Designing a minibinder for a DUF4189 domain-containing protein

The binder covers an exposed β-strand on the DUF4189 domain-containing protein of Amycolatopsis taiwanensis, together with a neighboring strand, nearby loops and part of a helix. It is 70 residues long and meets this surface mainly through its second strand and second helix. Everything said here about structure and binding comes from computed predictions, not measurements.

Target sequence: MAYSMSMDAVSASVRPRLESAEMAAINSCRSTGMNNPQYQGDCQGAVWVNNGYAAVAVHRQDNAVTAWGGGWGSSADRASQEAINRCENQGMGSCLIRENWEINPGPGAIGGSWGG

Starting binder: MLSLPAARRVIGRRRAEFRFTSRAEARALLRELQAVARALGGYYVSLTSFRNGDGEYEYTIYFERYLPEQ

Predicted complex (target, then binder):
Amino acid sequence: MAYSMSMDAVSASVRPRLESAEMAAINSCRSTGMNNPQYQGDCQGAVWVNNGYAAVAVHRQDNAVTAWGGGWGSSADRASQEAINRCENQGMGSCLIRENWEINPGPGAIGGSWGG
Amino acid sequence: MLSLPAARRVIGRRRAEFRFTSRAEARALLRELQAVARALGGYYVSLTSFRNGDGEYEYTIYFERYLPEQ
């Protein structure tokens, strides 16, 4: 999963290999920006997960995203709470879930953070 | 076993694209297509969400083949 603050764009790619998933998510984010004059080249990898959930939370001020955080977990709530916590730790204010996606559902969730 | 109807929407295609303004519909199809990709092998599933010019979210799901046909 990747995110761009300038576009408020979330991208995820389900790939058989983790290395492919990060780059594919970032490239999908960048493709969304090709014709968007607000895009500032700020696509970043957020989190990866297998058999679980990936989420992004944001803080908005005057309709602009001013902070974001990613999270992953074995449940939607765990992924969302981690995303909210990381977003709020940036100190801009209360964060809300932008997106929460189920990634290759099954038992034994594993994941990690690339950023955010 | 997950839904078989989603497989019918992608059979015989190298790449399929589905666009939604409904988050619930996009999430439901994403879940189904991930199950199809796991069952068949050789497919990527991607989802992108961005805010459009009207301030609303748009969702696009891609289903793409990356291996030779089985």

Every edit is in the binder. Each variant is built on, and compared with, the best design so far, called the working design.

1. In which direction does Q34R move predicted binding? Result: Downward. In the binder's second helix, Gln34 rests on target Val14 and hydrogen-bonds to the backbone of target Glu102 and Asn104. The longer, charged arginine may fit that site poorly, but the variant has no reliable pose to confirm this. Gln34 stays.

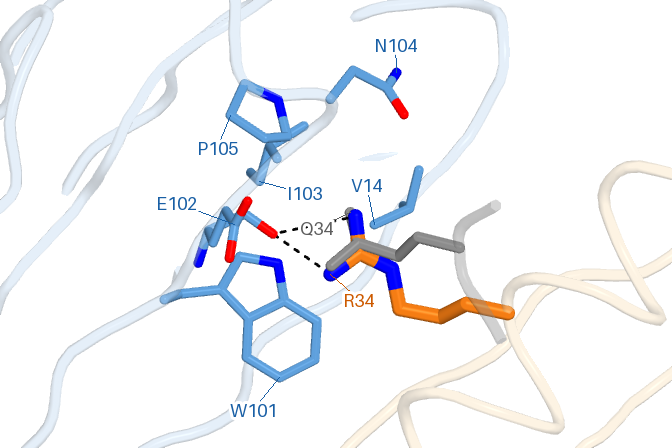
Q34R near target Val14 and Trp101 through Pro105, with the old side chain gray, the new one orange and target residues blue. Each close-up shows one of several predicted models, with close polar atoms joined by dashes; the text goes by what most predictions agree on, which may be fewer bonds.

2. If S46A/R51K is introduced, what happens to binding? Result: Predicted binding decreases sharply. On the binder's second strand, Ser46 hydrogen-bonds to target Ser13, while Arg51 bonds to target Asn63 and lies near the like charge of target Arg60. Alanine removes a hydroxyl and lysine keeps the charge. With no dependable pose, neither edit can be singled out, and both are dropped.

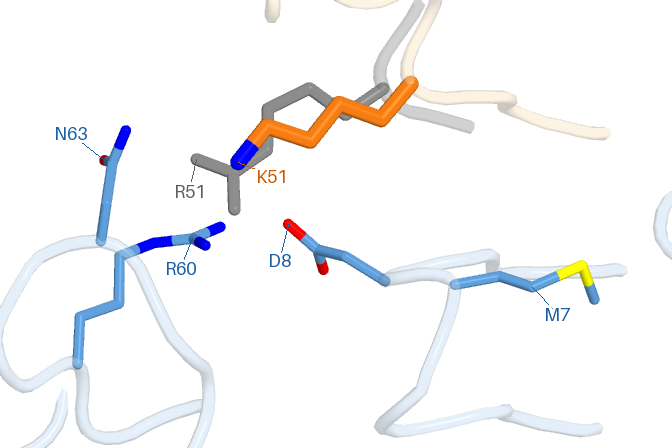
R51K near target Asp8, Arg60 and Asn63, with the variant laid onto the earlier design's pose.

3. Relative to the working design, is R23E/Y44I a tighter or a looser binder? Result: Looser, by prediction. Binder Arg23, in the second helix, forms a salt bridge with target Glu99, and Tyr44, on the second strand, lies against target Arg15 and Pro16. Charge reversal and loss of the ring could each hurt, though the variant cannot be placed with confidence. Neither edit is kept.

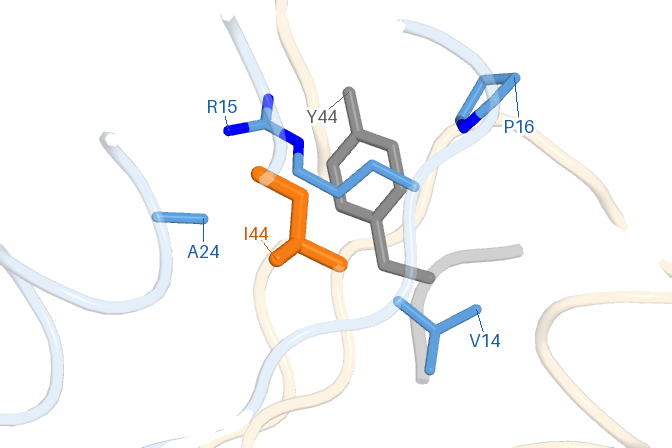
Y44I near target Val14, Arg15 and Pro16.

4. Does L30F weaken binding? Result: No, it is predicted to strengthen it. In the binder's second helix, Leu30 touches target Trp101, whereas Phe30 reaches target Val14 and Ile103. Binder Arg27 now lies against Trp101, and binder Tyr59 gains a hydrogen bond to target Glu99. The larger ring probably covers this hydrophobic patch more fully. This variant becomes the working design.

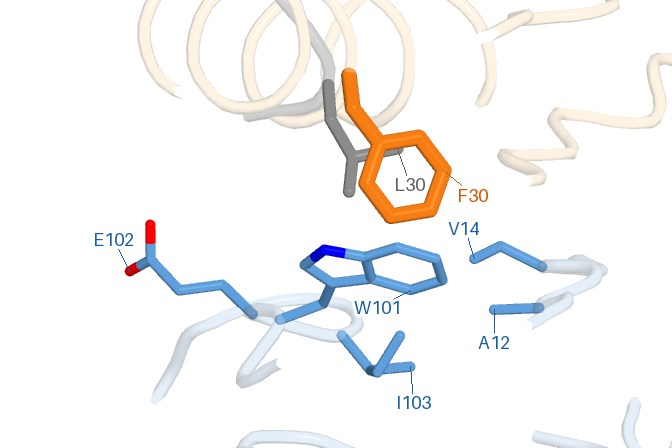
L30F near target Val14, Trp101 and Ile103.

5. What happens to binding if we go with F30V/F50Y/Y66W? Result: It is expected to get weaker. Binder Val30 touches target Trp101 instead of Val14 and Ile103, and binder Arg31 loses its salt bridge to target Glu102. Binder Tyr50 still meets target Ala9 and Thr32, and Trp66, in a binder loop, still meets target Pro16. Shrinking position 30 is a plausible cause, though not an isolated one. All three edits are discarded.

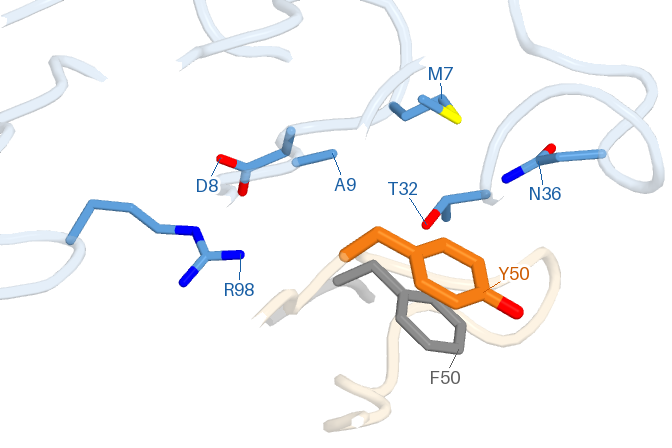
F50Y near target Asp8, Ala9 and Thr32.

6. Is binding diminished in the F30M/S49N variant? Result: Yes, predicted binding is diminished. Like leucine and valine, binder Met30 settles on target Trp101 rather than Val14 and Ile103. On the binder's strand, Asn49 keeps serine's hydrogen bonds to target Val10 and Arg98 but loses its contact with Trp101. Binder Gln34 also loses its bonds to the target backbone. Either edit could be responsible, and the working design stands.

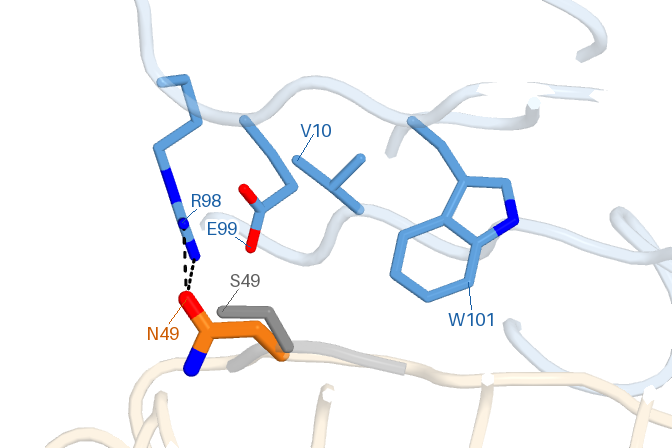
S49N near target Val10, Arg98 and Trp101.

7. Which way does predicted binding move with S46Y? Result: Steeply downward. A bulky ring replaces the small binder serine that hydrogen-bonds to target Ser13. It may crowd the place where the binder and target strands pair, but no trustworthy pose emerges, so this remains an inference. The edit is dropped.

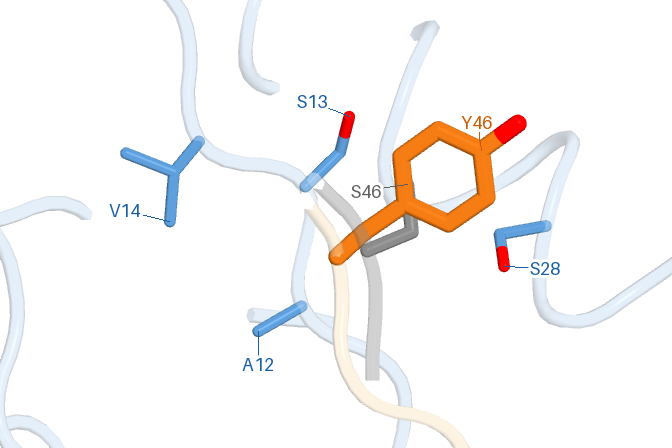
S46Y near target Ala12, Ser13, Val14 and Ser28, with the variant laid onto the earlier design's pose.

8. Suppose V45F/L47V is introduced: what happens to binding? Result: It decreases in the model. Both binder strand positions keep their backbone hydrogen bonds, 45 to target Val14 and 47 to target Ala12, and Val47 still touches target Trp101. Binder Tyr59 loses its bond to target Glu99, but the contacts otherwise explain little. Val45 and Leu47 remain.

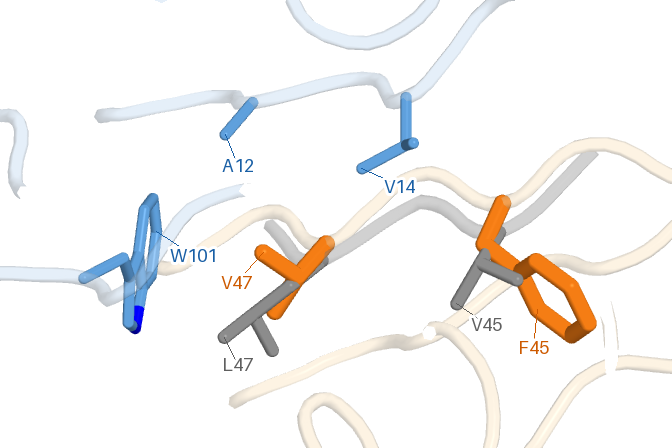
V45F/L47V near target Ala12, Val14 and Trp101.

9. Is S46D/T48N a tighter or a looser binder than the working design? Result: It is predicted to be tighter. Binder Asp46 keeps the hydrogen bond to target Ser13 and adds a salt bridge to target Arg15. Binder Asn48 keeps the bond to target Ser11, and trades threonine's contact with target Thr32 for a bond to target Ser28. Short polar side chains seem to suit this serine-rich face. The edits share the credit and both carry forward.

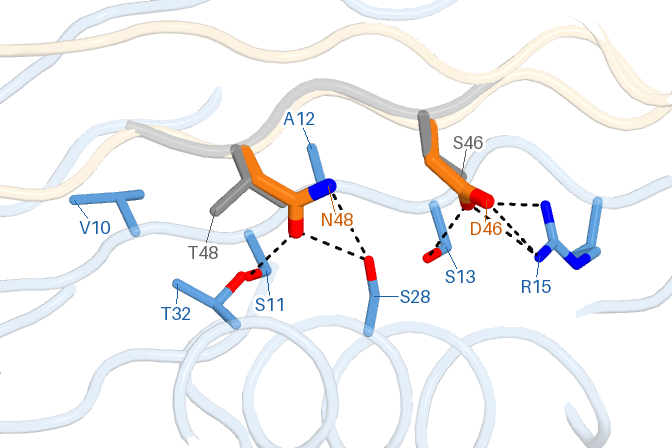
S46D/T48N near target Ser11, Ser13, Arg15, Ser28 and Thr32.

10. Does A16S/R51P/E69N weaken binding? Result: No, modelled binding strengthens. Binder positions 16, in the first strand, and 69, in the tail, have no lasting target contact before or after. Binder Pro51 touches target Asp8 as arginine does, without bringing a positive charge near target Arg60, and binder Tyr59 gains contact with target Trp101. Relief of repulsion may help, although the proline is not tested alone. All three edits join the working design.

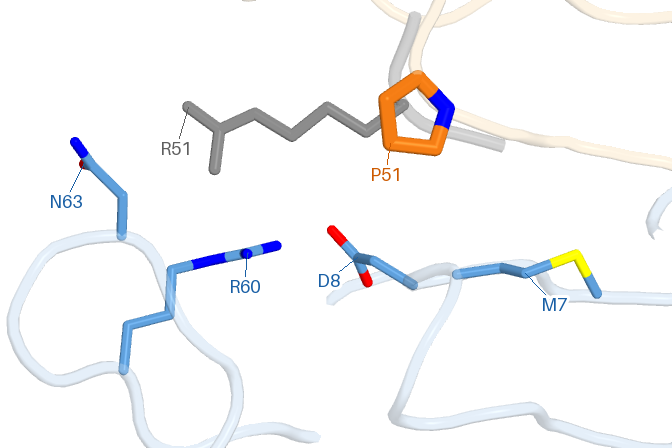
R51P near target Asp8, Arg60 and Asn63.

11. What happens to binding with S22D/Q34I? Result: Predicted binding gets weaker. Binder loop position 22 has no stable target contact either way. Binder Ile34 touches target Val14 and Asn104, but lacks the amide that lets glutamine bond to the target backbone. Binder Tyr59 also stops resting on target Glu99 and Trp101. The missing hydrogen bonds are a likely cost, and neither edit is kept.

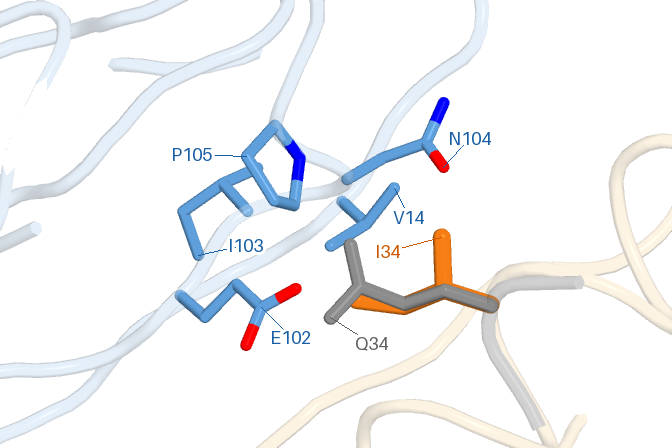
Q34I near target Val14, Glu102 and Asn104.

12. Is binding diminished in the Q34I/Y43H variant? Result: Yes, the computed binding is diminished. Binder strand position 43 holds no steady target contact as either residue. Binder Ile34 meets target Val14 and Pro105, again without glutamine's hydrogen bonds. Two different companion edits give the same outcome, which points toward Q34I. Since arginine also fares worse here, glutamine's length and neutral amide both appear to matter. The working design is unchanged.

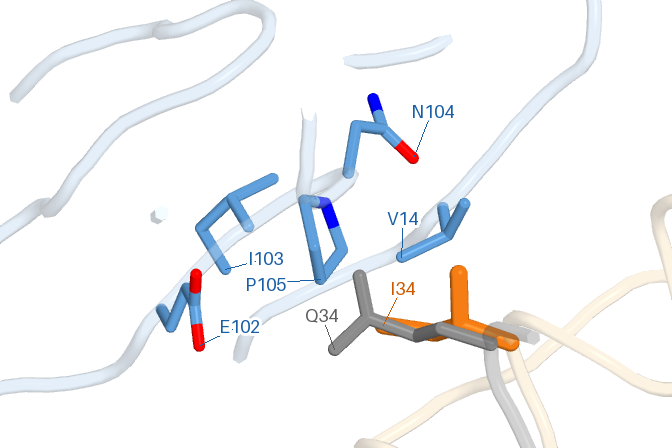
Q34I near target Val14, Glu102, Asn104 and Pro105.

13. In which direction, if any, does V36L move predicted binding? Result: There is no clear change. Binder position 36 belongs to the second helix, but neither valine nor leucine makes sustained contact with the target. That plausibly explains why this conservative swap matters little. Val36 stays.

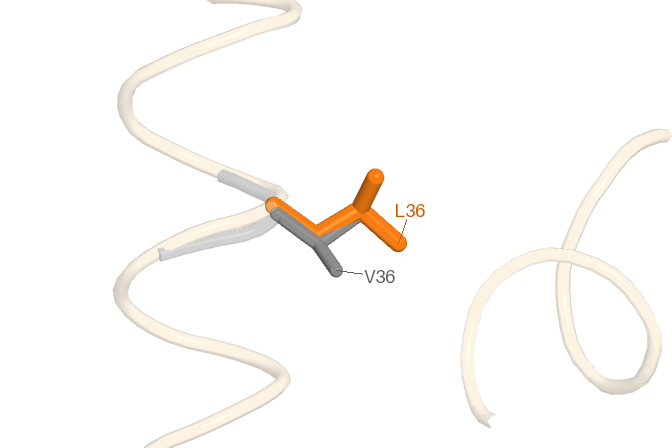
V36L, with no target residue close enough to be drawn.

14. If R38F/G42T is introduced, what happens to binding? Result: Predicted binding increases. In the binder's second helix, Arg38 hydrogen-bonds to target Asn104, whereas Phe38 lies across target Val14, Pro16 and Asn104. Binder loop residue Thr42 only grazes target Arg17, while the backbone of binder Gly41 gains a bond to it. The added nonpolar contact may outweigh the losses, which include the salt bridge from binder Asp46 to target Arg15. Both edits are carried forward.

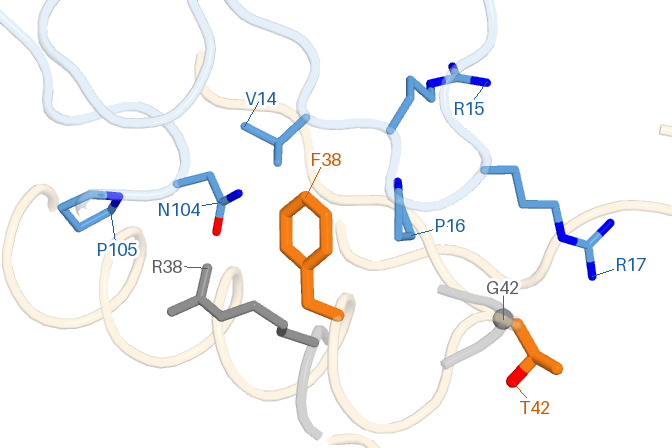
R38F/G42T near target Val14, Pro16, Arg17 and Asn104.

15. Against the working design, is F38R/N48I/P51R tighter or looser? Result: Looser, according to the prediction. Binder Arg38 gives up the ring's packing for a hydrogen bond to target Asn104. Binder Ile48 touches target Thr32 but cannot bond to target Ser11 or Ser28. Binder Arg51 bonds to target Asn63 but again sits near target Arg60. Any of these could contribute, and the return of binder Asp46's salt bridge does not rescue the variant. It is set aside.

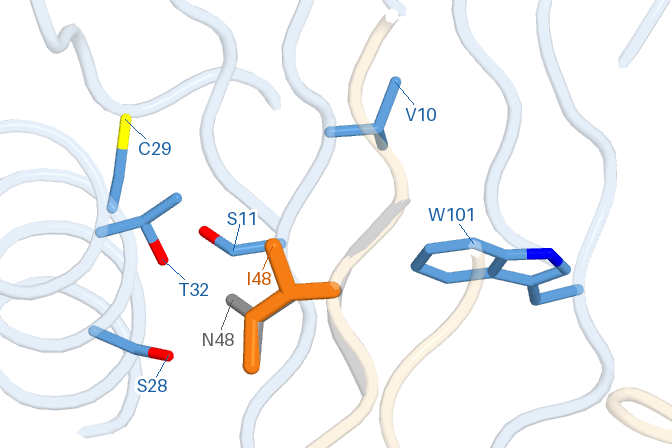
N48I near target Ser11, Ser28 and Thr32.

16. Does E56G weaken binding? Result: No, predicted binding looks about the same. Position 56, on the binder's third strand, has no persistent target contact as glutamate or glycine, so removing the side chain probably costs the interface little. The edit is not adopted.

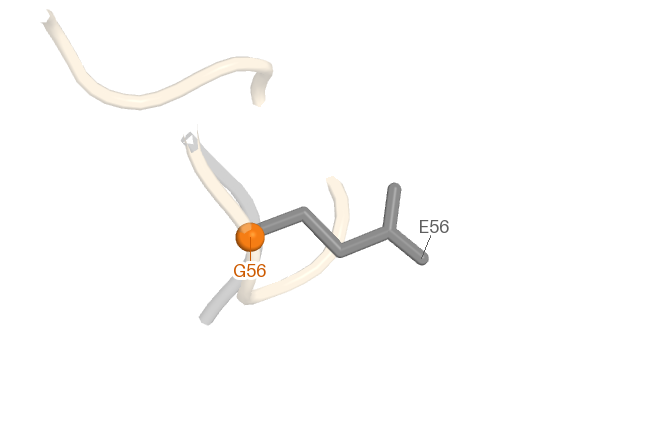
E56G, with no target residue close enough to be drawn.

The best design overall is variant 14, which carries A16S/L30F/R38F/G42T/S46D/T48N/R51P/E69N. It is predicted to bind far better than the starting design, with a confidently modelled interface.

Final binder: MLSLPAARRVIGRRRSEFRFTSRAEARALFRELQAVAFALGTYYVDLNSFPNGDGEYEYTIYFERYLPNQ

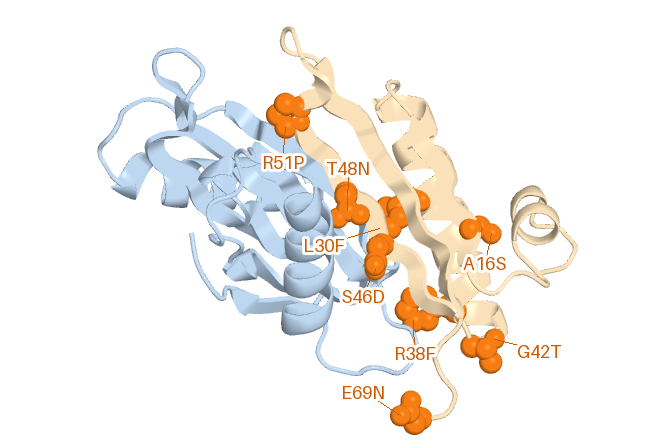
The final complex, with the target pale blue, the binder pale orange and side chains that differ from the start as orange spheres.

What does this target want from a binder? The predictions favor a paired strand, with the backbone of binder Val45, Leu47 and Ser49 bonded to target Val14, Ala12 and Val10. Between these positions they favor short polar side chains: Asp46 toward target Ser13, and Asn48 toward target Ser11 and Ser28. On the helix they favor Phe30 over target Val14 and Ile103, Phe38 over target Val14 and Pro16, and Gln34 between the two rings, bonding to the target backbone. The best model also retains salt bridges from binder Arg23 and Arg31 to target Glu99 and Glu102, and has uncharged Pro51 at the strand's end.

The clearest things to avoid, in these predictions, are tyrosine at binder position 46 and arginine or isoleucine at 34. Aliphatic side chains at 30 also fare worse than phenylalanine. A negative charge at 23, isoleucine at 48 and a positive charge at 51 look unfavorable too, but that evidence, like the support for Phe38, Asp46, Asn48 and Pro51, comes only from combined edits.